An aspartate ringed by isoleucines marked this site on a response regulator from Paracoccus, with glutamates around its edges.

Target sequence: MFSPLQQQDVRLPHKTALVDAGHCPCILIVEDEPIIAIDLRIIFHEHGYDVLGPATSVDMALRLLNRARPDVAVLDANLRGQTIAPVAERLQSLQIPFFLSSAYEAAQLQTVKVLANVENVQKPIEESRLLAAARRALGST

Starting minibinder, 63 residues: QRERERRLREVRRAFRPKRQRVQRALHELKRGGPSSEEDQEAIRRRYAEVRRAYRAALERVEQ

The predicted pose of the binder on its target:
Amino acid sequence: MFSPLQQQDVRLPHKTALVDAGHCPCILIVEDEPIIAIDLRIIFHEHGYDVLGPATSVDMALRLLNRARPDVAVLDANLRGQTIAPVAERLQSLQIPFFLSSAYEAAQLQTVKVLANVENVQKPIEESRLLAAARRALGST
Amino acid sequence: QRERERRLREVRRAFRPKRQRVQRALHELKRGGPSSEEDQEAIRRRYAEVRRAYRAALERVEQ
């Protein structure tokens, strides 16, 4: 990175790059209920993720996204009466995949444009569904 | 080192349902409509106890 041309050479294909590409994914957690936030952190940490957050508000989540770039995010759609839409819009603009963990049913989520096609893992949290959703989000192009 | 990993997996497996039961209790409390802050705090204290026991069990394996 110090030399623009040298960066291209460092990308010599890249046995090292394949190893580097195998690093732990980082997940942003946006959740204001302390029990749920801590439990999500435990679940993802046990399964090989680094955790950014948990962020307990829209403002905190946006500040974290200004300072770090997660590979995927899980968002609570109902953050103490705040709409999660600003965070979802920011993640879309950064091309960071995300999914929801909410008590809302699909019809309720469809009323918010940025959330209408986003996978939801309905509460109460079921660990295998949560992890599968994260893997699907990471694998989407 | 394989034995330590096995013991860690056993601790995680033993505590997962305890954490999930508290999560379910919080969900059911909130589903019943508005709930008092005192009731929610009682469930959070239950979770804190489960979490402390979990961390202690993990630390014993790691030593």

None of these binders was made or tested, and all structures and outcomes were computed.

On binder helix 1, R19 formed a salt bridge with that aspartate, target D39, while R16 paired with target E127 and K30 with target E33. On helix 2, R44 also paired with target E33, and Y47 and Y54 lay against the isoleucines, hydrogen-bonding to target D39 and E46 respectively. Each candidate was compared with the template, the best design up to that point.

The first replacement, R55→F, changed a helix 2 arginine that had no lasting contact with the target. The predicted call was essentially unchanged binding, and the template stayed. F55 lay against target V10, P13 and I42, but these added contacts brought no evident gain.

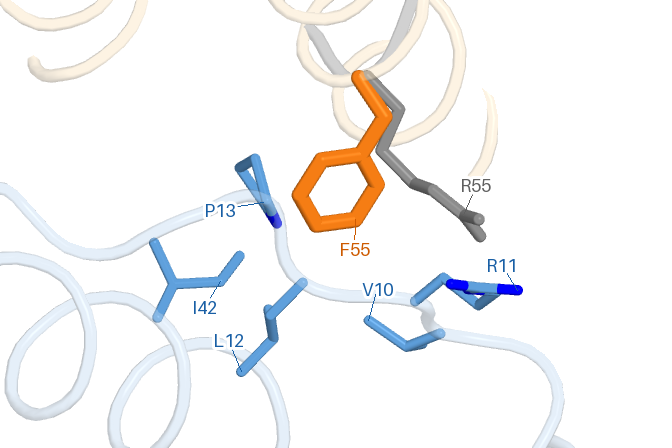
R55→F near target V10, P13 and I42, with the old binder laid onto the new pose (old side chain gray, new one orange, target residues blue). Only one of the repeated predictions is pictured each time, with dashes for its possible hydrogen bonds; only those that persist from model to model count as bonds in the text.

Q20→K, L26→F and R44→Q came together. Binder Q20 had grazed target E127, L26 had rested on target E33 and I35, and R44 had touched target P34 and I35 besides pairing with E33. According to the prediction, the set made the binder far worse at holding the target. No reliable pose emerged, so a lost salt bridge and crowding by phenylalanine were only possible causes.

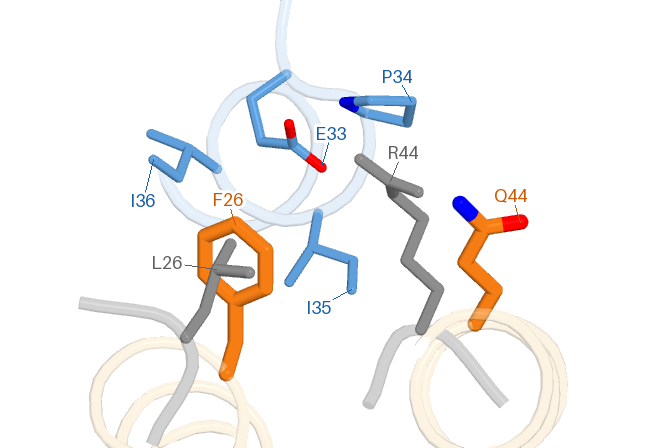
L26→F and R44→Q beside target E33, P34, I35 and I36.

R19→G, L26→N and R51→K altered the arginine on target D39 and I42, the leucine on target E33 and I35, and an arginine on target I38. Introduced into this binder, they were a large predicted setback. The candidate could not be placed with confidence. Glycine removed a charge and may have loosened helix 1, though its effect was not isolated.

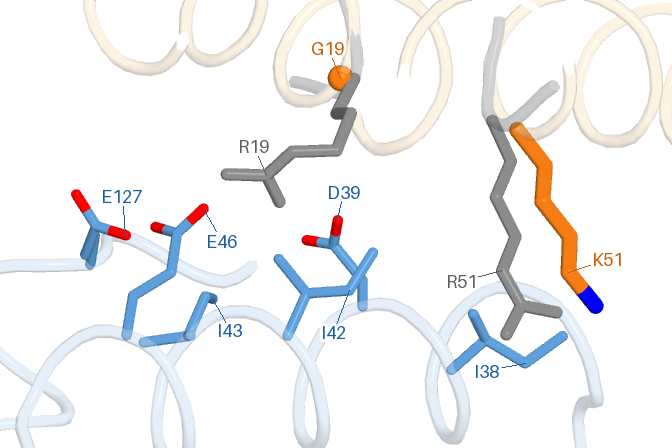
R51→K and R19→G, laid onto the template's pose, near target I38, D39 and I42.

Another candidate combined R16→K, Q23→N and Q40→K. Binder R16 had paired with target E127, Q23 had lain against target I36 and D39, and Q40 had brushed target E33. The predicted call was sharply reduced binding, with no dependable pose. The shorter side chains at 16 and 23 may have fallen short of their partners despite their similar chemistry.

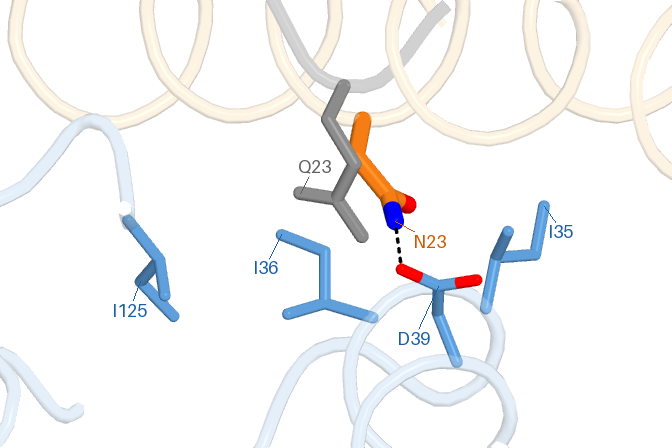
Q23→N among target I35, I36, D39 and I125.

H27→F and R55→Q replaced a histidine resting on target K123 and P124 and an arginine with no steady partner. In the prediction, the pair made the binder worse at holding the target, and the pose was uncertain. Since position 55 had tolerated phenylalanine, the larger, nonpolar ring at 27 was the likelier cause, though an unproven one.

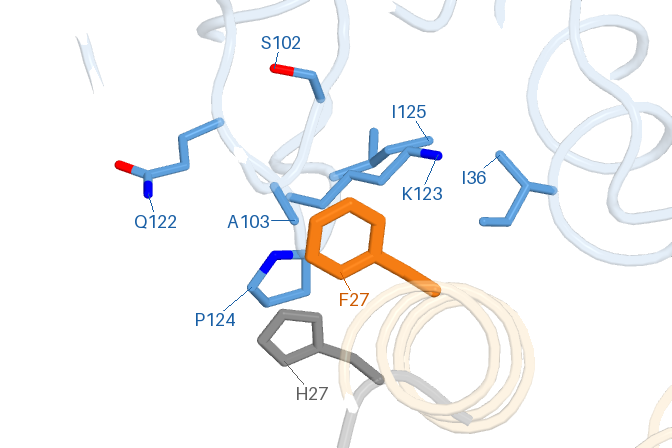
H27→F, laid onto the template's pose, near target I36, K123 and P124.

Q23→L and A48→M changed the glutamine on target I36 and D39 and a helix 2 alanine that made no regular contact. Together they were a predicted improvement for binding, and this candidate became the template. L23 only brushed target I35, D39, P124 and I125, and M48 found no steady partner. The binder shifted, so that R19 hydrogen-bonded to the backbone of target I125, K30 lay against target E33 and R51 paired with target D39, while R12 and R16 let go of target E46 and E127. Leucine may have suited the isoleucine-rich surface, but neither replacement was tried alone.

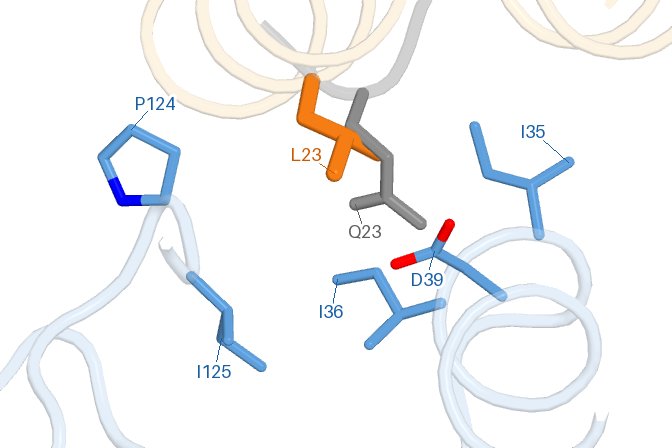
Q23→L among target I35, I36, D39, P124 and I125.

Y54→K replaced a tyrosine that, in this pose, only grazed target E46. The predicted call was no real change in binding, so the tyrosine stayed. K54 made no lasting contact, and binder K30 lost its packing against target E33. The lightly engaged ring probably had little to lose.

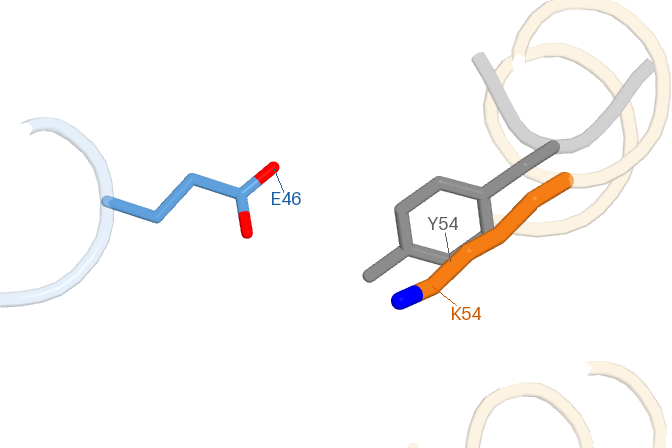
Y54→K near target E46.

R24→Q changed a helix 1 arginine that just reached target P124. According to the prediction, it made the binder better at holding the target, and it entered the template. Q24 settled against that proline, while binder L26 came away from target I35. A shorter, neutral side chain may have fitted this target loop more easily in that pose.

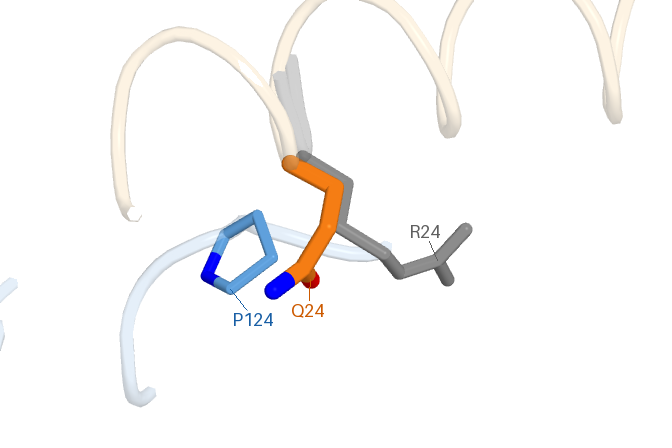
R24→Q beside target P124.

Q24→R reversed that replacement, alongside K30→R and R51→Y. Binder Q24 had touched target P124, K30 had paired with target E33, and R51 had bridged to target D39 while lying on I42. Introduced together, they were a predicted improvement and were all carried forward. R24 had no steady contact, R30 kept the salt bridge, and Y51 covered target I38 and I42. The pose moved again, returning binder R12 to target E46 and R16 to target E127, while binder R19 and Q20 lost their hydrogen bonds to the target backbone. An aromatic ring on the isoleucines was a plausible source of the gain, though its share could not be separated.

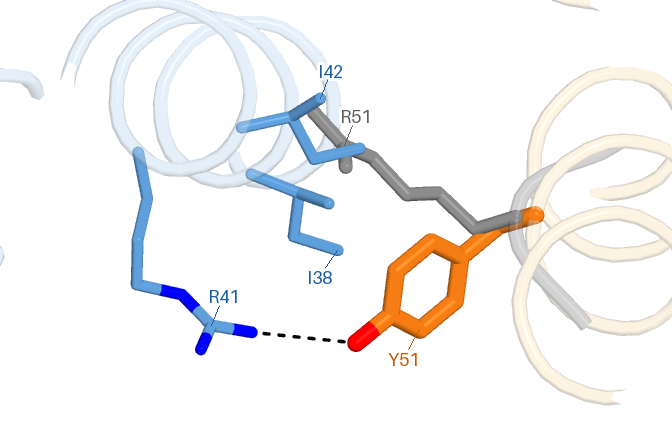
R51→Y near target I38, R41 and I42, with the old binder laid onto the new pose.

R55→L revisited the helix 2 arginine, which still had no regular partner. The predicted call was about the same binding, and the template was kept. L55 touched target V10 and binder L8 met target P13, again suggesting that contact with the target's N-terminal stretch added little.

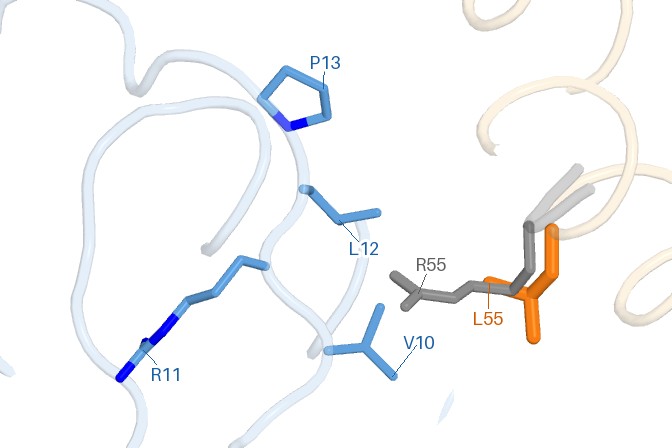
R55→L beside target V10, R11, L12 and P13.

E62→R reversed a charge near the end of helix 2, where the glutamate had made no lasting contact. The prediction left the binder no better or worse at holding the target, and the replacement was not kept. R62 also found no partner, which probably explained the indifference.

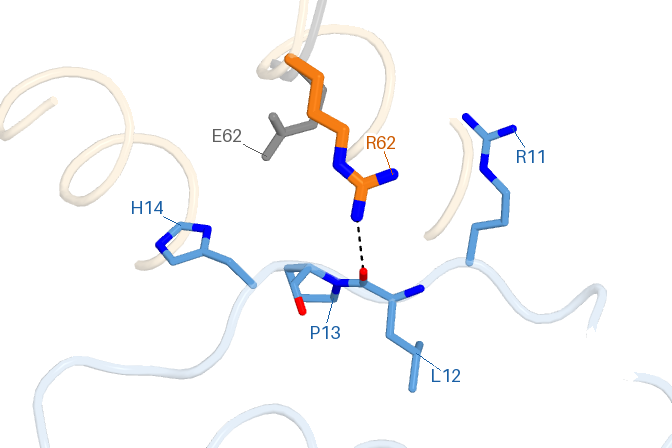
E62→R with target R11, L12, P13 and H14.

Y54→I replaced a tyrosine that by now lay on target I42 and hydrogen-bonded to target E46. In this template, it was a predicted setback for binding. I54 made no steady contact, and binder R19 lost its packing against target D39. Isoleucine lacked both the reach and the hydroxyl, which apparently mattered here because the tyrosine was more engaged than when lysine had replaced it.

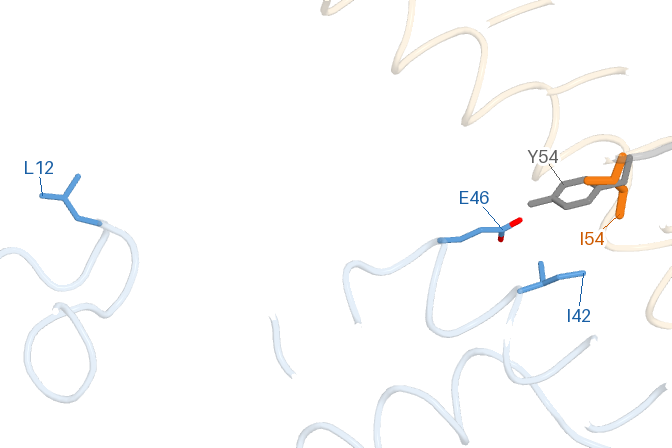
Y54→I near target L12, I42 and E46.

Y51→A with Y54→I repeated that replacement and also changed the ring lying on target I38 and I42. The predicted call was greatly reduced binding. Neither new side chain held the target, and the binder shifted, its R19 losing packing on target D39 and I42 and pairing with target E127. The larger drop than with Y54→I alone suggested that Y51 helped seat helix 2, at least once Y54 was gone.

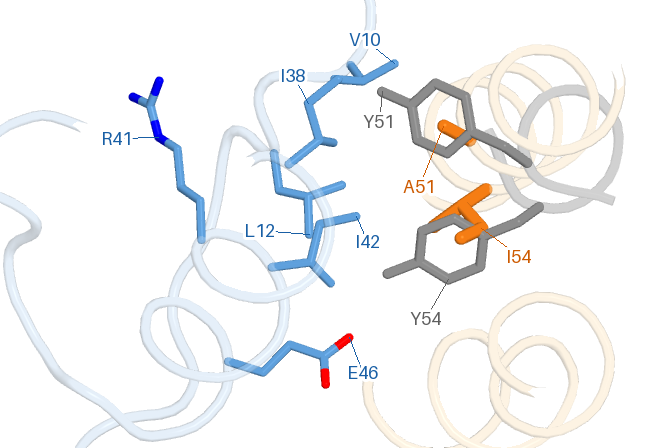
Y51→A and Y54→I facing target I38, R41, I42 and E46.

R19→E and H27→N changed the arginine on target D39 and I42 and the histidine on target P124. According to the prediction, they made the binder far worse at holding the target. No trustworthy pose remained. Repulsion between the new glutamate and target D39 was a likely cause, although losing the histidine may have contributed.

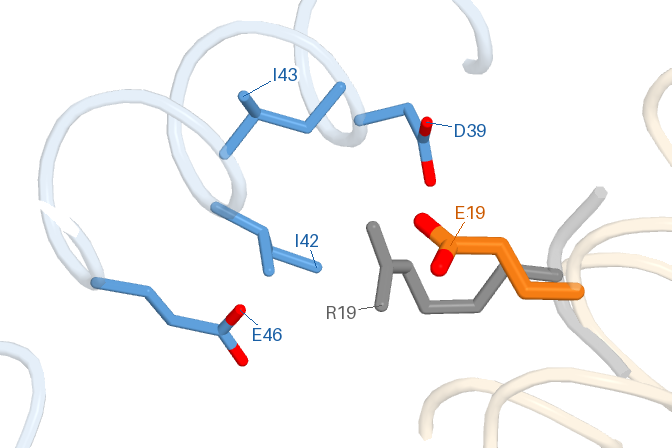
R19→E, laid onto the template's pose, near target D39, I42, I43 and E46.

L8→D and R44→N altered a helix 1 leucine with no steady contact and the arginine on target E33 and I35. Introduced into the binder, they were a predicted setback. D8 made no lasting contact, and N44 still touched target I35 but lost the salt bridge. Binder L26 gained packing on target I36, while R19 lost it on target D39. The missing charge pair was the simplest explanation, though an added aspartate may also have suited this acidic site poorly.

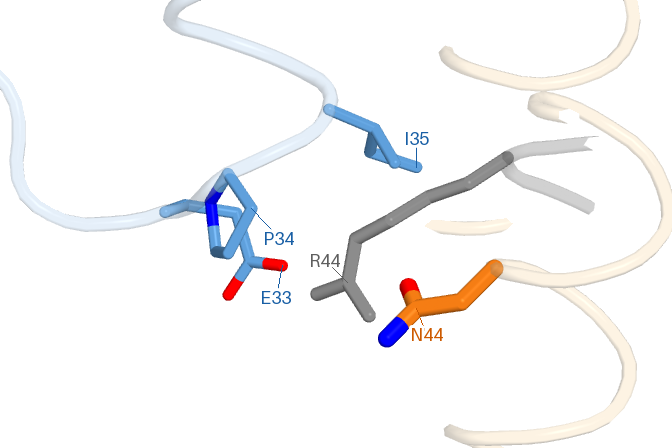
R44→N beside target E33, P34 and I35.

L8→F, R16→V and L58→Q changed two leucines without regular target partners and the arginine bridging target E46 and E127. The predicted call was reduced binding. F8 found no partner, V16 only grazed target E127, and Q58 just reached target E46. In a shifted pose, binder R12 and R19 paired with target E127, while L23 left target I36 and Y51 left target I38. Losing R16 may have drawn the other arginines over at the cost of nonpolar packing.

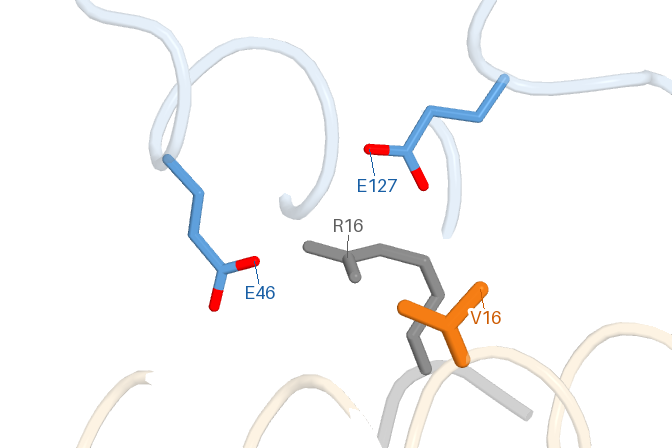
R16→V near target E46 and E127.

The best design overall was the ninth candidate, which differed from the start by Q23→L, K30→R, A48→M and R51→Y. It was predicted to bind far better than the starting binder, with a confidently modelled interface.

Its sequence: QRERERRLREVRRAFRPKRQRVLRALHELRRGGPSSEEDQEAIRRRYMEVYRAYRAALERVEQ

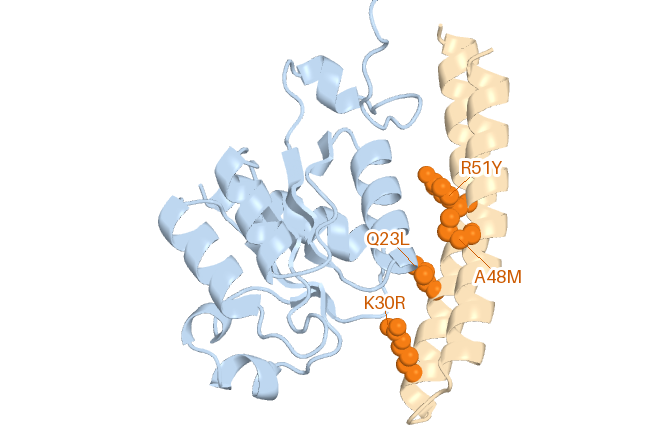
The whole final complex, with the target pale blue, the binder pale orange and the side chains that differ from the start as orange spheres.

The predictions favored long, positive side chains facing the target's acids: binder R19 at target D39, R16 between target E46 and E127, and R30 and R44 at target E33. Over the target's isoleucines they favored nonpolar and aromatic groups, namely binder L23, L26, M48 and Y51, with Y47 and Y54 also hydrogen-bonding to target D39 and E46. Binder H27 covered target P124. Most of these preferences rested on grouped replacements, and Y47 was never varied. The predictions argued against shortening, neutralizing or reversing the arginines at binder positions 16, 19 and 44, and against trimming engaged tyrosines. They gave no reward for nonpolar groups at 55 or a positive charge at 62.